The target was a bacterial translation elongation factor EFTu/EF1A C-terminal domain-containing protein.

Target sequence: MMKPEAIIHVRFLTTDEGGRKSPISGERYGCPVMVGSDGYDCRFVLSDILFELGKEYDIPIKFLNPNIAFQHLQVGTEISLWEGKTIGIGKVVKLISNEED

Starting nanobody binder, numbered sequentially: QVQLVESGGGLVQPGGSLRLSCAASGSFSTDYVYGWYRQAPGKQRELVAHISGYGFPYYADSVKGRFTISRDNAKNTVYLQMNSLKPEDTAVYYCNEEDEWEILLGYYGGSEYDSWGQGTQVTVSS

Folding the sequences together gives this model.
């Protein structure tokens, strides 16, 4: 079981807003967290994922490259989720230090 | 099963440049991270750079600012442009494909079986 490194608060765009055509569902999901043009690939630390378009969620995430992500993200940083286009907007609400060796 | 073939190594003077190529036999997956590793004589294999399925790169501190990783999905090829080469960059360079999920679980360098190819030798000397 992965330990999350951040909690983000995100609203998924509707299809009419230019988001996905269908909800996010499945056992594994990830995408870059974007700050401007800079992307920080992450995975959602959840099972049985179902995120409906137009709704808001608090999502625990883990980064592919956490050292880089933590240099550029802090609580309150505005972010987007990206699948080649913006599919969600939100902010970082918590950073979780992972001090394991 | 994707096969990866490294090329582009050689002998170069300090300050020189080389471009390594990693050609895949099949299509790249956006769920996978492609990386360059290197192993100098008597040292452990180390990550040099990797690039995500969405094209966002990471670099080891020792090469940051000198090396650039890129991918060309149309050619199923990952490149490592190496500039300002130093003797310390001398090593055999290997390309590898890794599931992002396994990296998040701490399994850098993939499964430890013979999926690693022969690599391509880079030698930086006067």
């Amino acid at each position: 079981m992965m330990k999350p490194e951040a909690i983000i608060h995100v609203r998924f765009l509707t299809t009419d807003e230019g988001g996905r055509k269908s909800p996010i569902s499945g056992e594994r999901y990830g995408c870059p967290v974007m700050v401007g043009s800079d992307g920080y690939d992450c995975r959602f630390v959840l099972s049985d994922i179902l995120f409906e378009l137009g709704k808001e969620y608090d999502i625990p995430i883990k980064f592919l490259n956490p050292n880089i992500a933590f240099q550029h993200l802090q609580v309150g940083t505005e972010i987007s989720l990206w699948e080649g286009k913006t599919i969600g907007i939100g902010k970082v609400v918590k950073l979780i230090s992972n001090e394991e060796d | 099963q994707v096969q990866l073939v490294e090329s582009g190594g050689g002998l170069v003077q300090p300050g020189g440049s080389l471009r390594l190529s990693c050609a895949a036999s099949g299509s790249f997956s956006t769920d996978y991270v492609y990386g360059w590793y290197r192993q100098a004589p008597g040292k452990q294999r180390e990550l040099v750079a990797h690039i995500s399925g969405y094209g966002f790169p990471y670099y080891a501190d020792s090469v940051k600012g000198r090396f650039t990783i890129s991918r060309d999905n149309a050619k199923n090829t990952v490149y490592l442009q190496m500039n300002s080469l130093k003797p310390e960059d001398t090593a055999v360079y290997y390309c590898n494909e890794e599931d992002e999920w396994e990296i998040l679980l701490g399994y850098y360098g993939g499964s430890e079986y013979d999926s690693w190819g022969q690599g391509t030798q880079v030698t930086v000397s006067s």

All structures and binding effects were computational predictions, with no experimental measurements used.

## Mutant 1: S52D

Binder S52, in CDR2, was hydrogen-bonded to target D41. S52D was compared with the starting design, and its predicted binding was judged better, making it the incumbent. The aspartate lay against D41 despite their like charges. Elsewhere, binder T30 gained a backbone hydrogen bond and binder D31 a salt bridge, both to target R43, while binder Y54 reached target C31. These gains may have outweighed the repulsion.

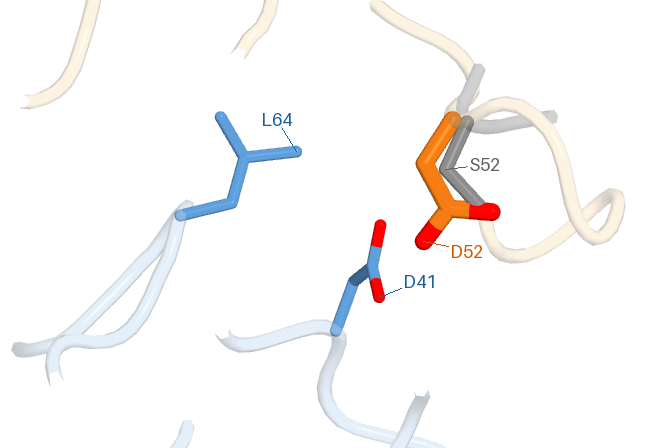
S52D beside target D41 and L64, with the old side chain gray, the new one orange and target residues blue. Only one of the repeated predictions is pictured each time, with dashes for its possible hydrogen bonds; the text follows the consensus of the predictions, so the two can differ.

## Mutant 2: T30D/D52Q

Binder T30, in CDR1, made the backbone hydrogen bond to target R43, and binder D52 touched target D41. Predicted binding moved sharply downward with T30D/D52Q. No reliable pose emerged, so contacts could not explain the loss.

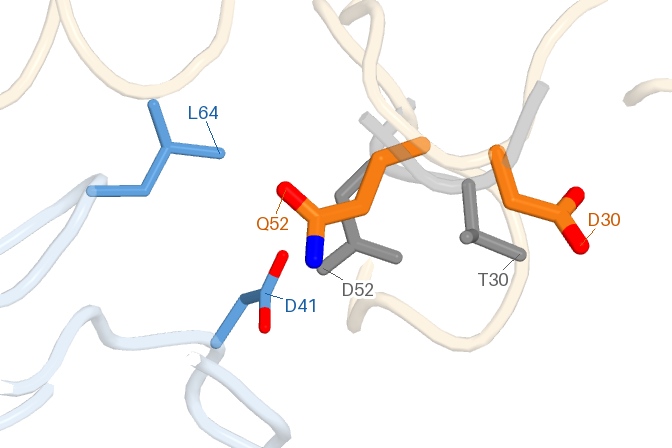
T30D/D52Q overlaid on the incumbent's pose, with target D41 and L64.

## Mutant 3: D31Y/D52I/I103V/L105A

Binder D31, D52, I103 and L105 contacted target R43, D41, L64 and M2, respectively. For modelled binding, D31Y/D52I/I103V/L105A was very harmful. In a shifted pose, the tyrosine met target R28, Y29, R43 and the G30 backbone, the isoleucine met L64 and the alanine M1, while the valine had no steady partner. Binder T30 and D31 lost their polar bonds to target R43, and binder V33 and H50 left target L64, which probably cost more than the new contacts supplied.

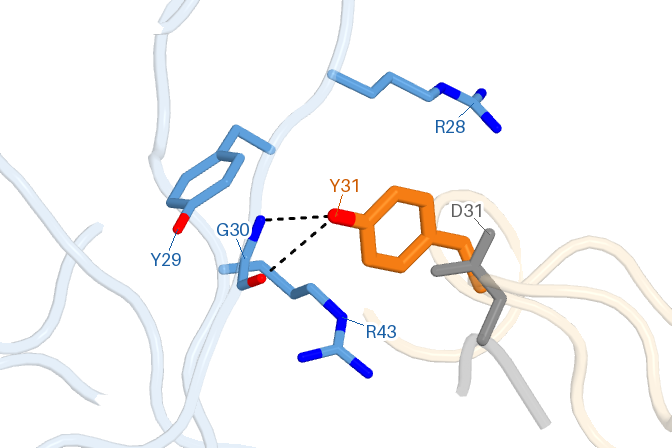
D31Y with target R28, Y29, G30 and R43.

## Mutant 4: F56H/Y58F/L104R/L105A

Binder F56 covered target P32, M34, G39 and W82, and binder Y58 met target N65 and I68. In CDR3, L104 touched target M2, R43, K62 and L64, and L105 touched target M2. Predicted affinity for F56H/Y58F/L104R/L105A declined steeply from the incumbent. The binder could not be placed with confidence; an arginine near target R43 and K62 may have been repelled.

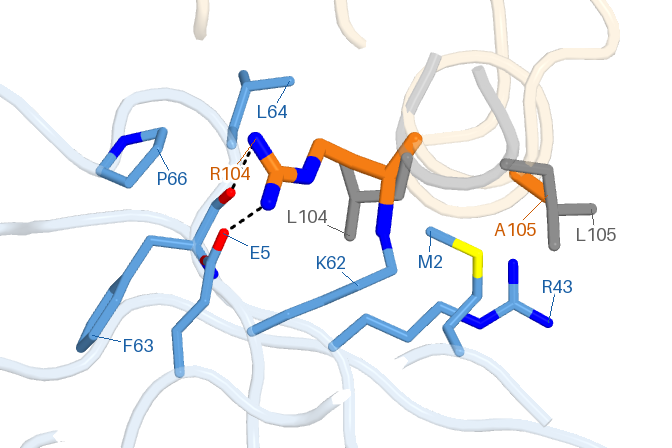
L104R/L105A near target M2, R43, K62 and L64.

## Mutant 5: H50R/L104F

Binder H50, in CDR2, lay against target L64 and hydrogen-bonded to N65, while binder L104 also reached target L64. With H50R/L104F, binding was expected to decrease greatly. The pose was uncertain, although two larger side chains could have crowded this surface.

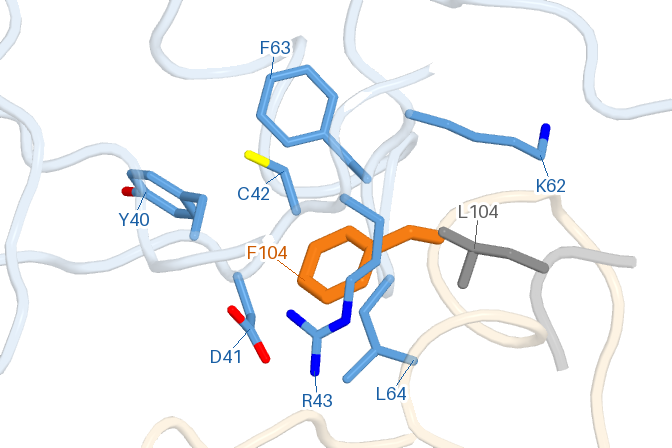
L104F overlaid on the incumbent's pose, near target R43, K62, F63 and L64.

## Mutant 6: Y58W/E100M

Binder Y58 rested on target N65 and I68. Binder E100, in CDR3, touched target L64 and formed a salt bridge with R43, but sat near the like-charged D41. Against the incumbent, the predicted binding of Y58W/E100M was judged better, and both swaps were carried forward. The tryptophan kept the tyrosine's partners, and the methionine lay along target D41, C42, R43 and L64, although binder L104 lost target L64. Relief of repulsion, a broader aromatic ring, or both may have more than repaid the lost salt bridge.

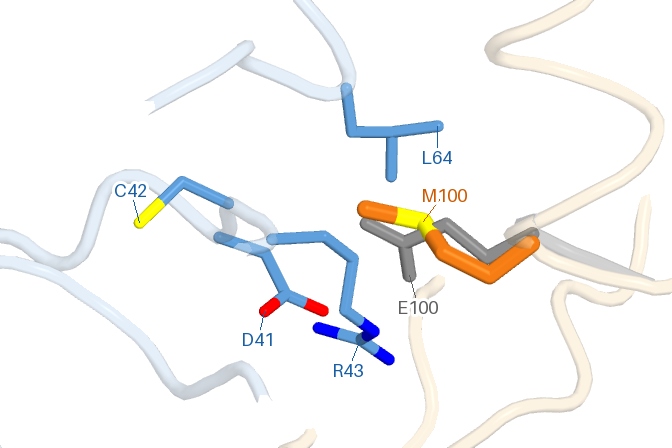
E100M with target D41, C42, R43 and L64.

## Mutant 7: D52E/L104M

Binder D52 adjoined target D41, and binder L104 touched target M2, R43 and K62. The computed direction of binding for D52E/L104M was strongly downward. The glutamate stayed near target D41 and reached L64, while the methionine left target M2 and added C42, F63 and L64. Binder Y54 exchanged target C31 and D41 for E83, and binder M100 lost target C42. The longer side chains may have unsettled their neighbours, but the contacts gave no clear explanation.

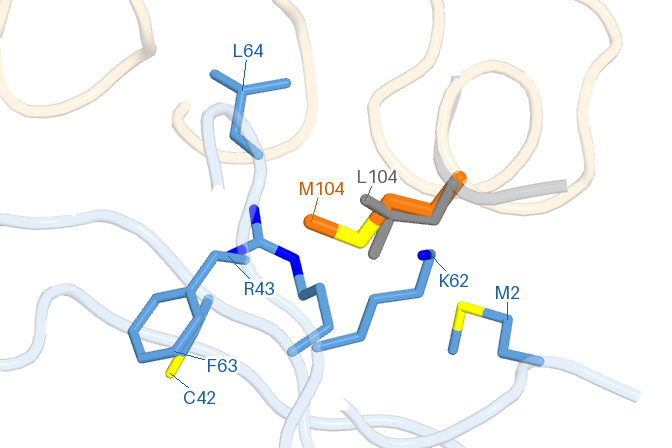
L104M with target M2, C42, R43, K62, F63 and L64.

## Mutant 8: D52Y/Y54N/M100F/I103P

Binder D52, Y54 and M100 all touched target D41, the tyrosine also covering target C31, P32 and W82, while binder I103 met target L64. D52Y/Y54N/M100F/I103P was severely harmful to predicted binding. No dependable complex was obtained; redistributed aromatic bulk or a proline-constrained CDR3 could have contributed.

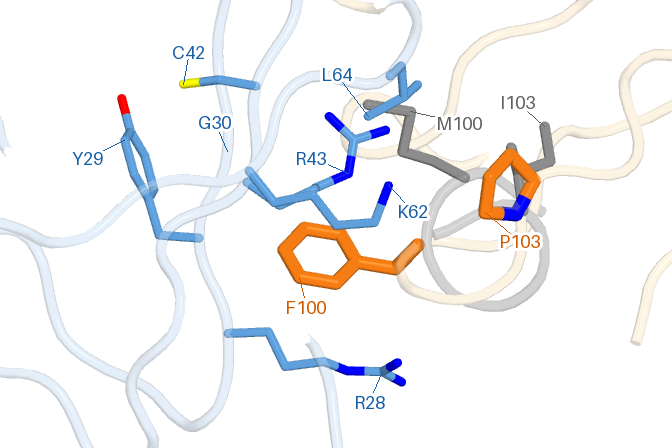
M100F/I103P near target C42, R43, K62 and L64.

## Mutant 9: W101H/I103V/L104Y/L105F

In CDR3, W101 spanned target M2, R28, Y29 and R43, I103 met target L64, and L104 and L105 shared target M2. The affinity prediction for W101H/I103V/L104Y/L105F was a large decline. The binding geometry was unresolved, possibly because much of the loop's hydrophobic face had been reshaped at once.

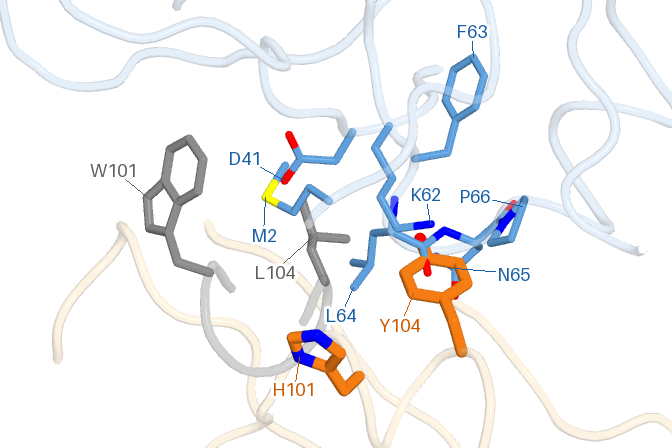
W101H/L104Y overlaid on the incumbent's pose, near target M2, K62, F63 and L64.

## Mutant 10: D52S/G53Y/L105R/Y108L

Binder D52 touched target D41 and binder L105 touched target M2, whereas binder G53 and Y108 had no steady partners. With D52S/G53Y/L105R/Y108L, binding was expected to increase, and this mutant became the incumbent. The restored serine hydrogen-bonded to target D41, the arginine only grazed M2, and the other two new residues made no steady contact. Binder Y54 exchanged target C31 and D41 for E83, and binder F56 lost target W82. Replacing repulsion with a hydrogen bond, while CDR1 kept its hold on target R43, plausibly helped, although no swap was isolated.

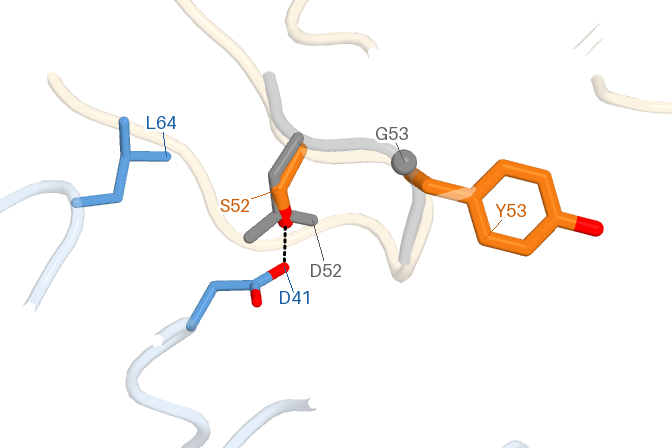
D52S/G53Y with target D41 and L64.

## Mutant 11: Y54S

Binder Y54, in CDR2, lay over target P32, W82 and E83. Y54S was assessed against the incumbent, and its modelled binding was judged far worse. The serine retained only target P32, suggesting that the ring's reach to W82 and E83 supplied important packing.

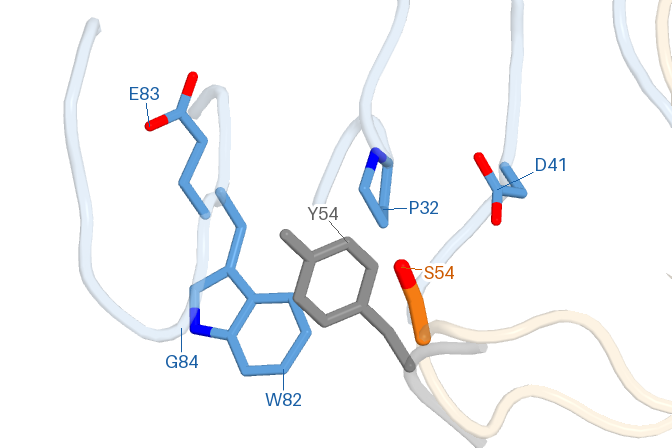
Y54S near target P32, W82 and E83.

## Mutant 12: S52R/L104F

Binder S52 hydrogen-bonded to target D41, and binder L104 sat among target M2, R43 and K62. S52R/L104F sent predicted binding steeply downward. Although arginine can pair with aspartate, no credible pose resulted, and either larger side chain may have fitted poorly.

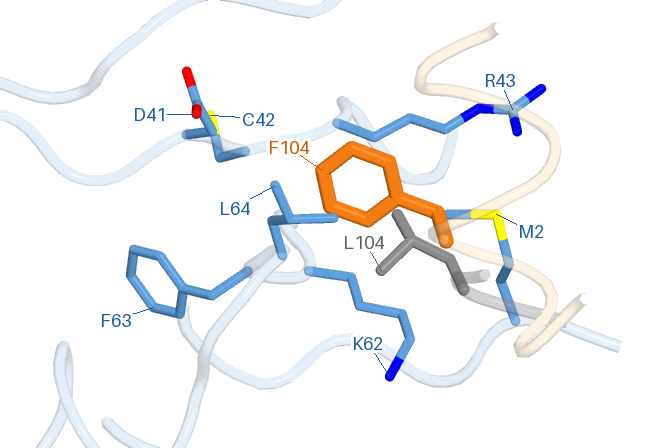
L104F near target M2, R43, K62 and L64.

## Mutant 13: S52L/W101F

Binder S52 bonded to target D41, while binder W101 covered target M2, R28, Y29 and R43. For computed binding, S52L/W101F was highly detrimental. The placement was uncertain, but leucine lacks the serine's hydroxyl and phenylalanine offers less surface than tryptophan, so either could have mattered.

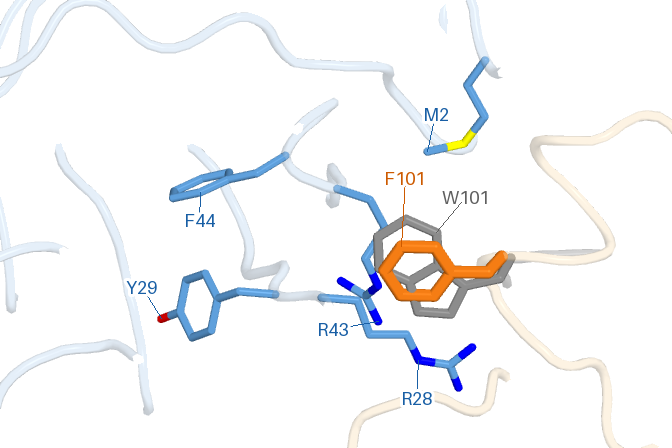
W101F with target M2, R28, Y29, R43 and F44.

## Mutant 14: F56Q/M100V

Binder F56 rested on target P32, M34 and G39, and binder M100 on target D41, R43 and L64. Modelled affinity for F56Q/M100V fell far below the incumbent's. The glutamine kept target G39 and bonded to the D41 backbone but lost P32 and M34, and the valine no longer reached D41. Binder S52 also lost its hydrogen bond, and binder Y54 left target E83. The new polar bond apparently could not offset the lost packing.

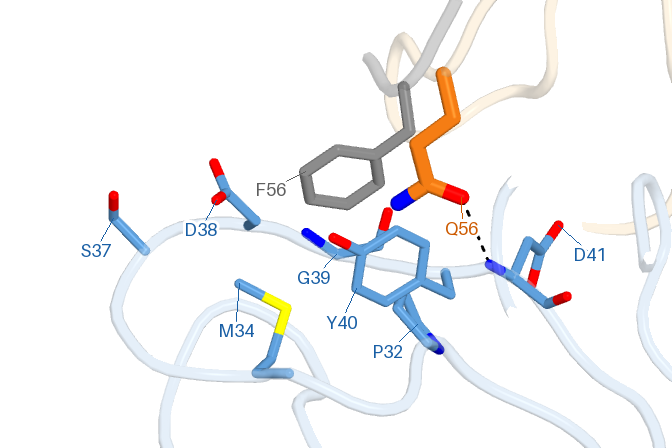
F56Q near target P32, M34, G39 and D41.

## Mutant 15: M100K/L104A

Binder M100 and L104 shared target R43, the former also touching target D41 and L64, the latter M2 and K62. With M100K/L104A, binding was expected to decrease markedly. The pose shifted as the lysine formed a salt bridge with target D41, and the alanine fell short of K62. Binder F56 gained target W82 and binder D99 paired with target R28, but CDR1 lost its bonds to target R43. That loss and the shorter side chain at binder position 104 may have outweighed the new charge pairs.

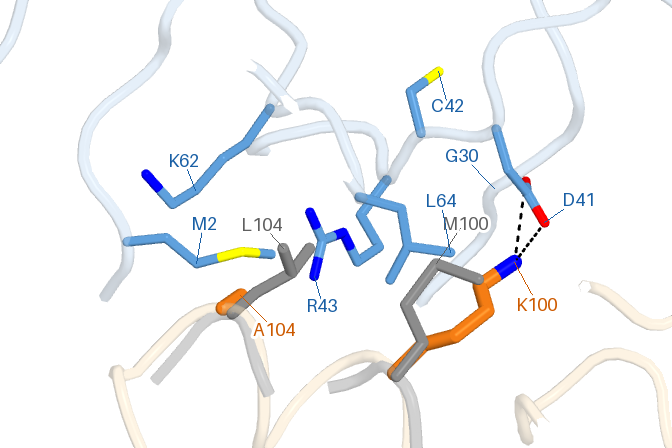
M100K/L104A near target M2, D41, R43 and K62.

## Mutant 16: S52A/L104A

Binder S52 supplied a hydrogen bond to target D41, and binder L104 contacted target M2, R43 and K62. Beside the incumbent, S52A/L104A was judged much worse in predicted binding. Binder A52 only brushed target D41 and L64, and binder A104 lost target R43. Binder D31 switched from target R43 to R28, which binder D99 also engaged, and binder Y54 reached target G84. A looser hold on target D41 and R43 was the likely cause.

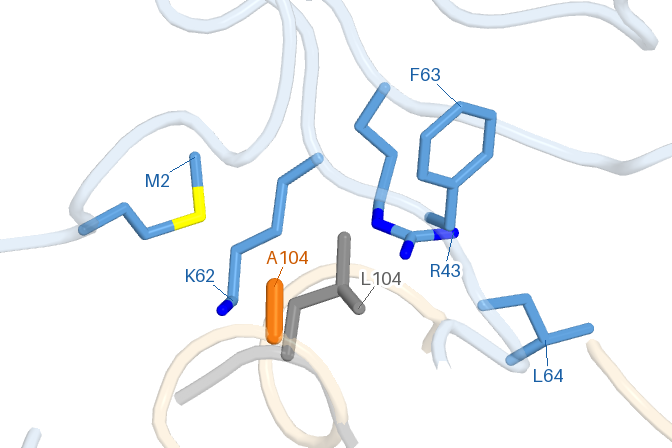
L104A with target M2, R43, K62, F63 and L64.

## Mutant 17: D31L/Y54G/W58Y/L104G

Binder D31 and L104 engaged target R43, binder Y54 met target P32, W82 and E83, and binder W58 met target N65 and I68. The predicted direction of binding for D31L/Y54G/W58Y/L104G was sharply downward. No well-defined pose remained, perhaps because a salt bridge and substantial packing surface were removed together.

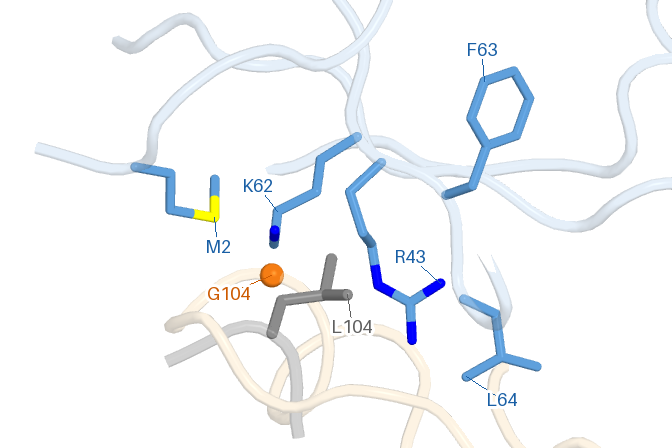
L104G with target M2, R43, K62, F63 and L64.

## Mutant 18: T30S/D31E/Y54G/L104A

Binder T30, D31 and L104 converged on target R43, while binder Y54 covered target P32, W82 and E83. T30S/D31E/Y54G/L104A was very damaging to modelled binding. The complex was not reliably predicted; given the Y54S result, removing the ring may have been sufficient.

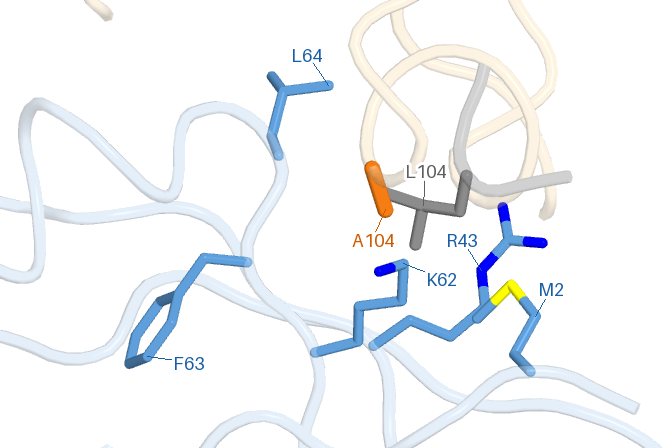
L104A beside target M2, R43, K62, F63 and L64.

## Mutant 19: V33H/S52N/Y54F/L104I

Binder V33, in CDR1, touched target L64, and the partners of binder S52, Y54 and L104 included target D41, W82 and K62, respectively. Predicted affinity for V33H/S52N/Y54F/L104I showed a large decline from the incumbent. Without a trustworthy pose, the loss could not be assigned to any one swap.

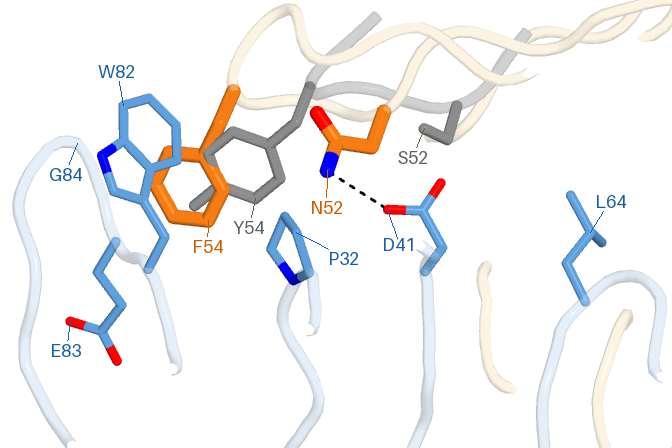
S52N/Y54F near target P32, D41, W82 and E83.

## Final design and target preferences

Mutant 10 was the best design overall, with a confidently modelled interface and far better predicted binding than the start. It carried G53Y/Y58W/E100M/L105R/Y108L, position 52 having returned to serine.

Final sequence: QVQLVESGGGLVQPGGSLRLSCAASGSFSTDYVYGWYRQAPGKQRELVAHISYYGFPWYADSVKGRFTISRDNAKNTVYLQMNSLKPEDTAVYYCNEEDMWEILRGYLGGSEYDSWGQGTQVTVSS

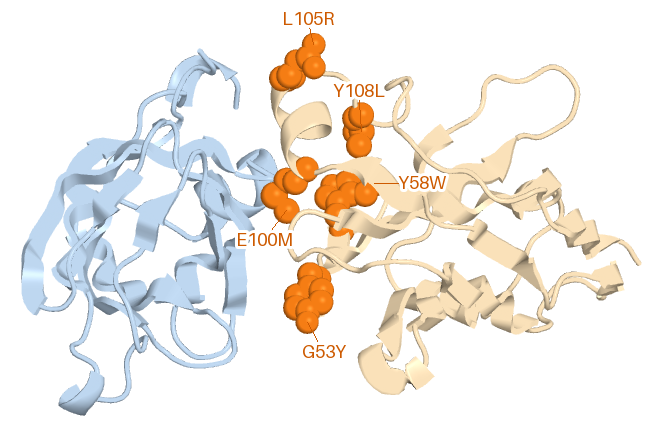
The final complex, with the target pale blue, the binder pale orange and side chains differing from the start as orange spheres.

The predictions favored aromatic residues in the binder's CDR2: Y54 over target P32, W82 and E83, F56 over target P32, M34 and G39, and W58 against target N65 and I68. Of these, only binder Y54 was supported by an isolated swap. In CDR3 they favored hydrophobic side chains: an uncharged, flexible M100 along target D41, R43 and L64, a broad W101 across target M2, R28, Y29 and R43, and L104 among target M2, R43 and K62. Binder V33, H50 and I103 completed the packing around target L64.

The favored polar contacts joined binder T30 and D31 to target R43, binder H50 to target N65, and binder S52 to target D41. Position 52 appeared to suit a small polar side chain, since aspartate was also accommodated.

The predictions argued against trimming the binder's aromatic residues, placing long or nonpolar side chains at position 52, and replacing L104, although most of this evidence came from combined swaps. New salt bridges and hydrogen bonds did not rescue predicted binding when existing packing or the CDR1 bonds to target R43 were lost.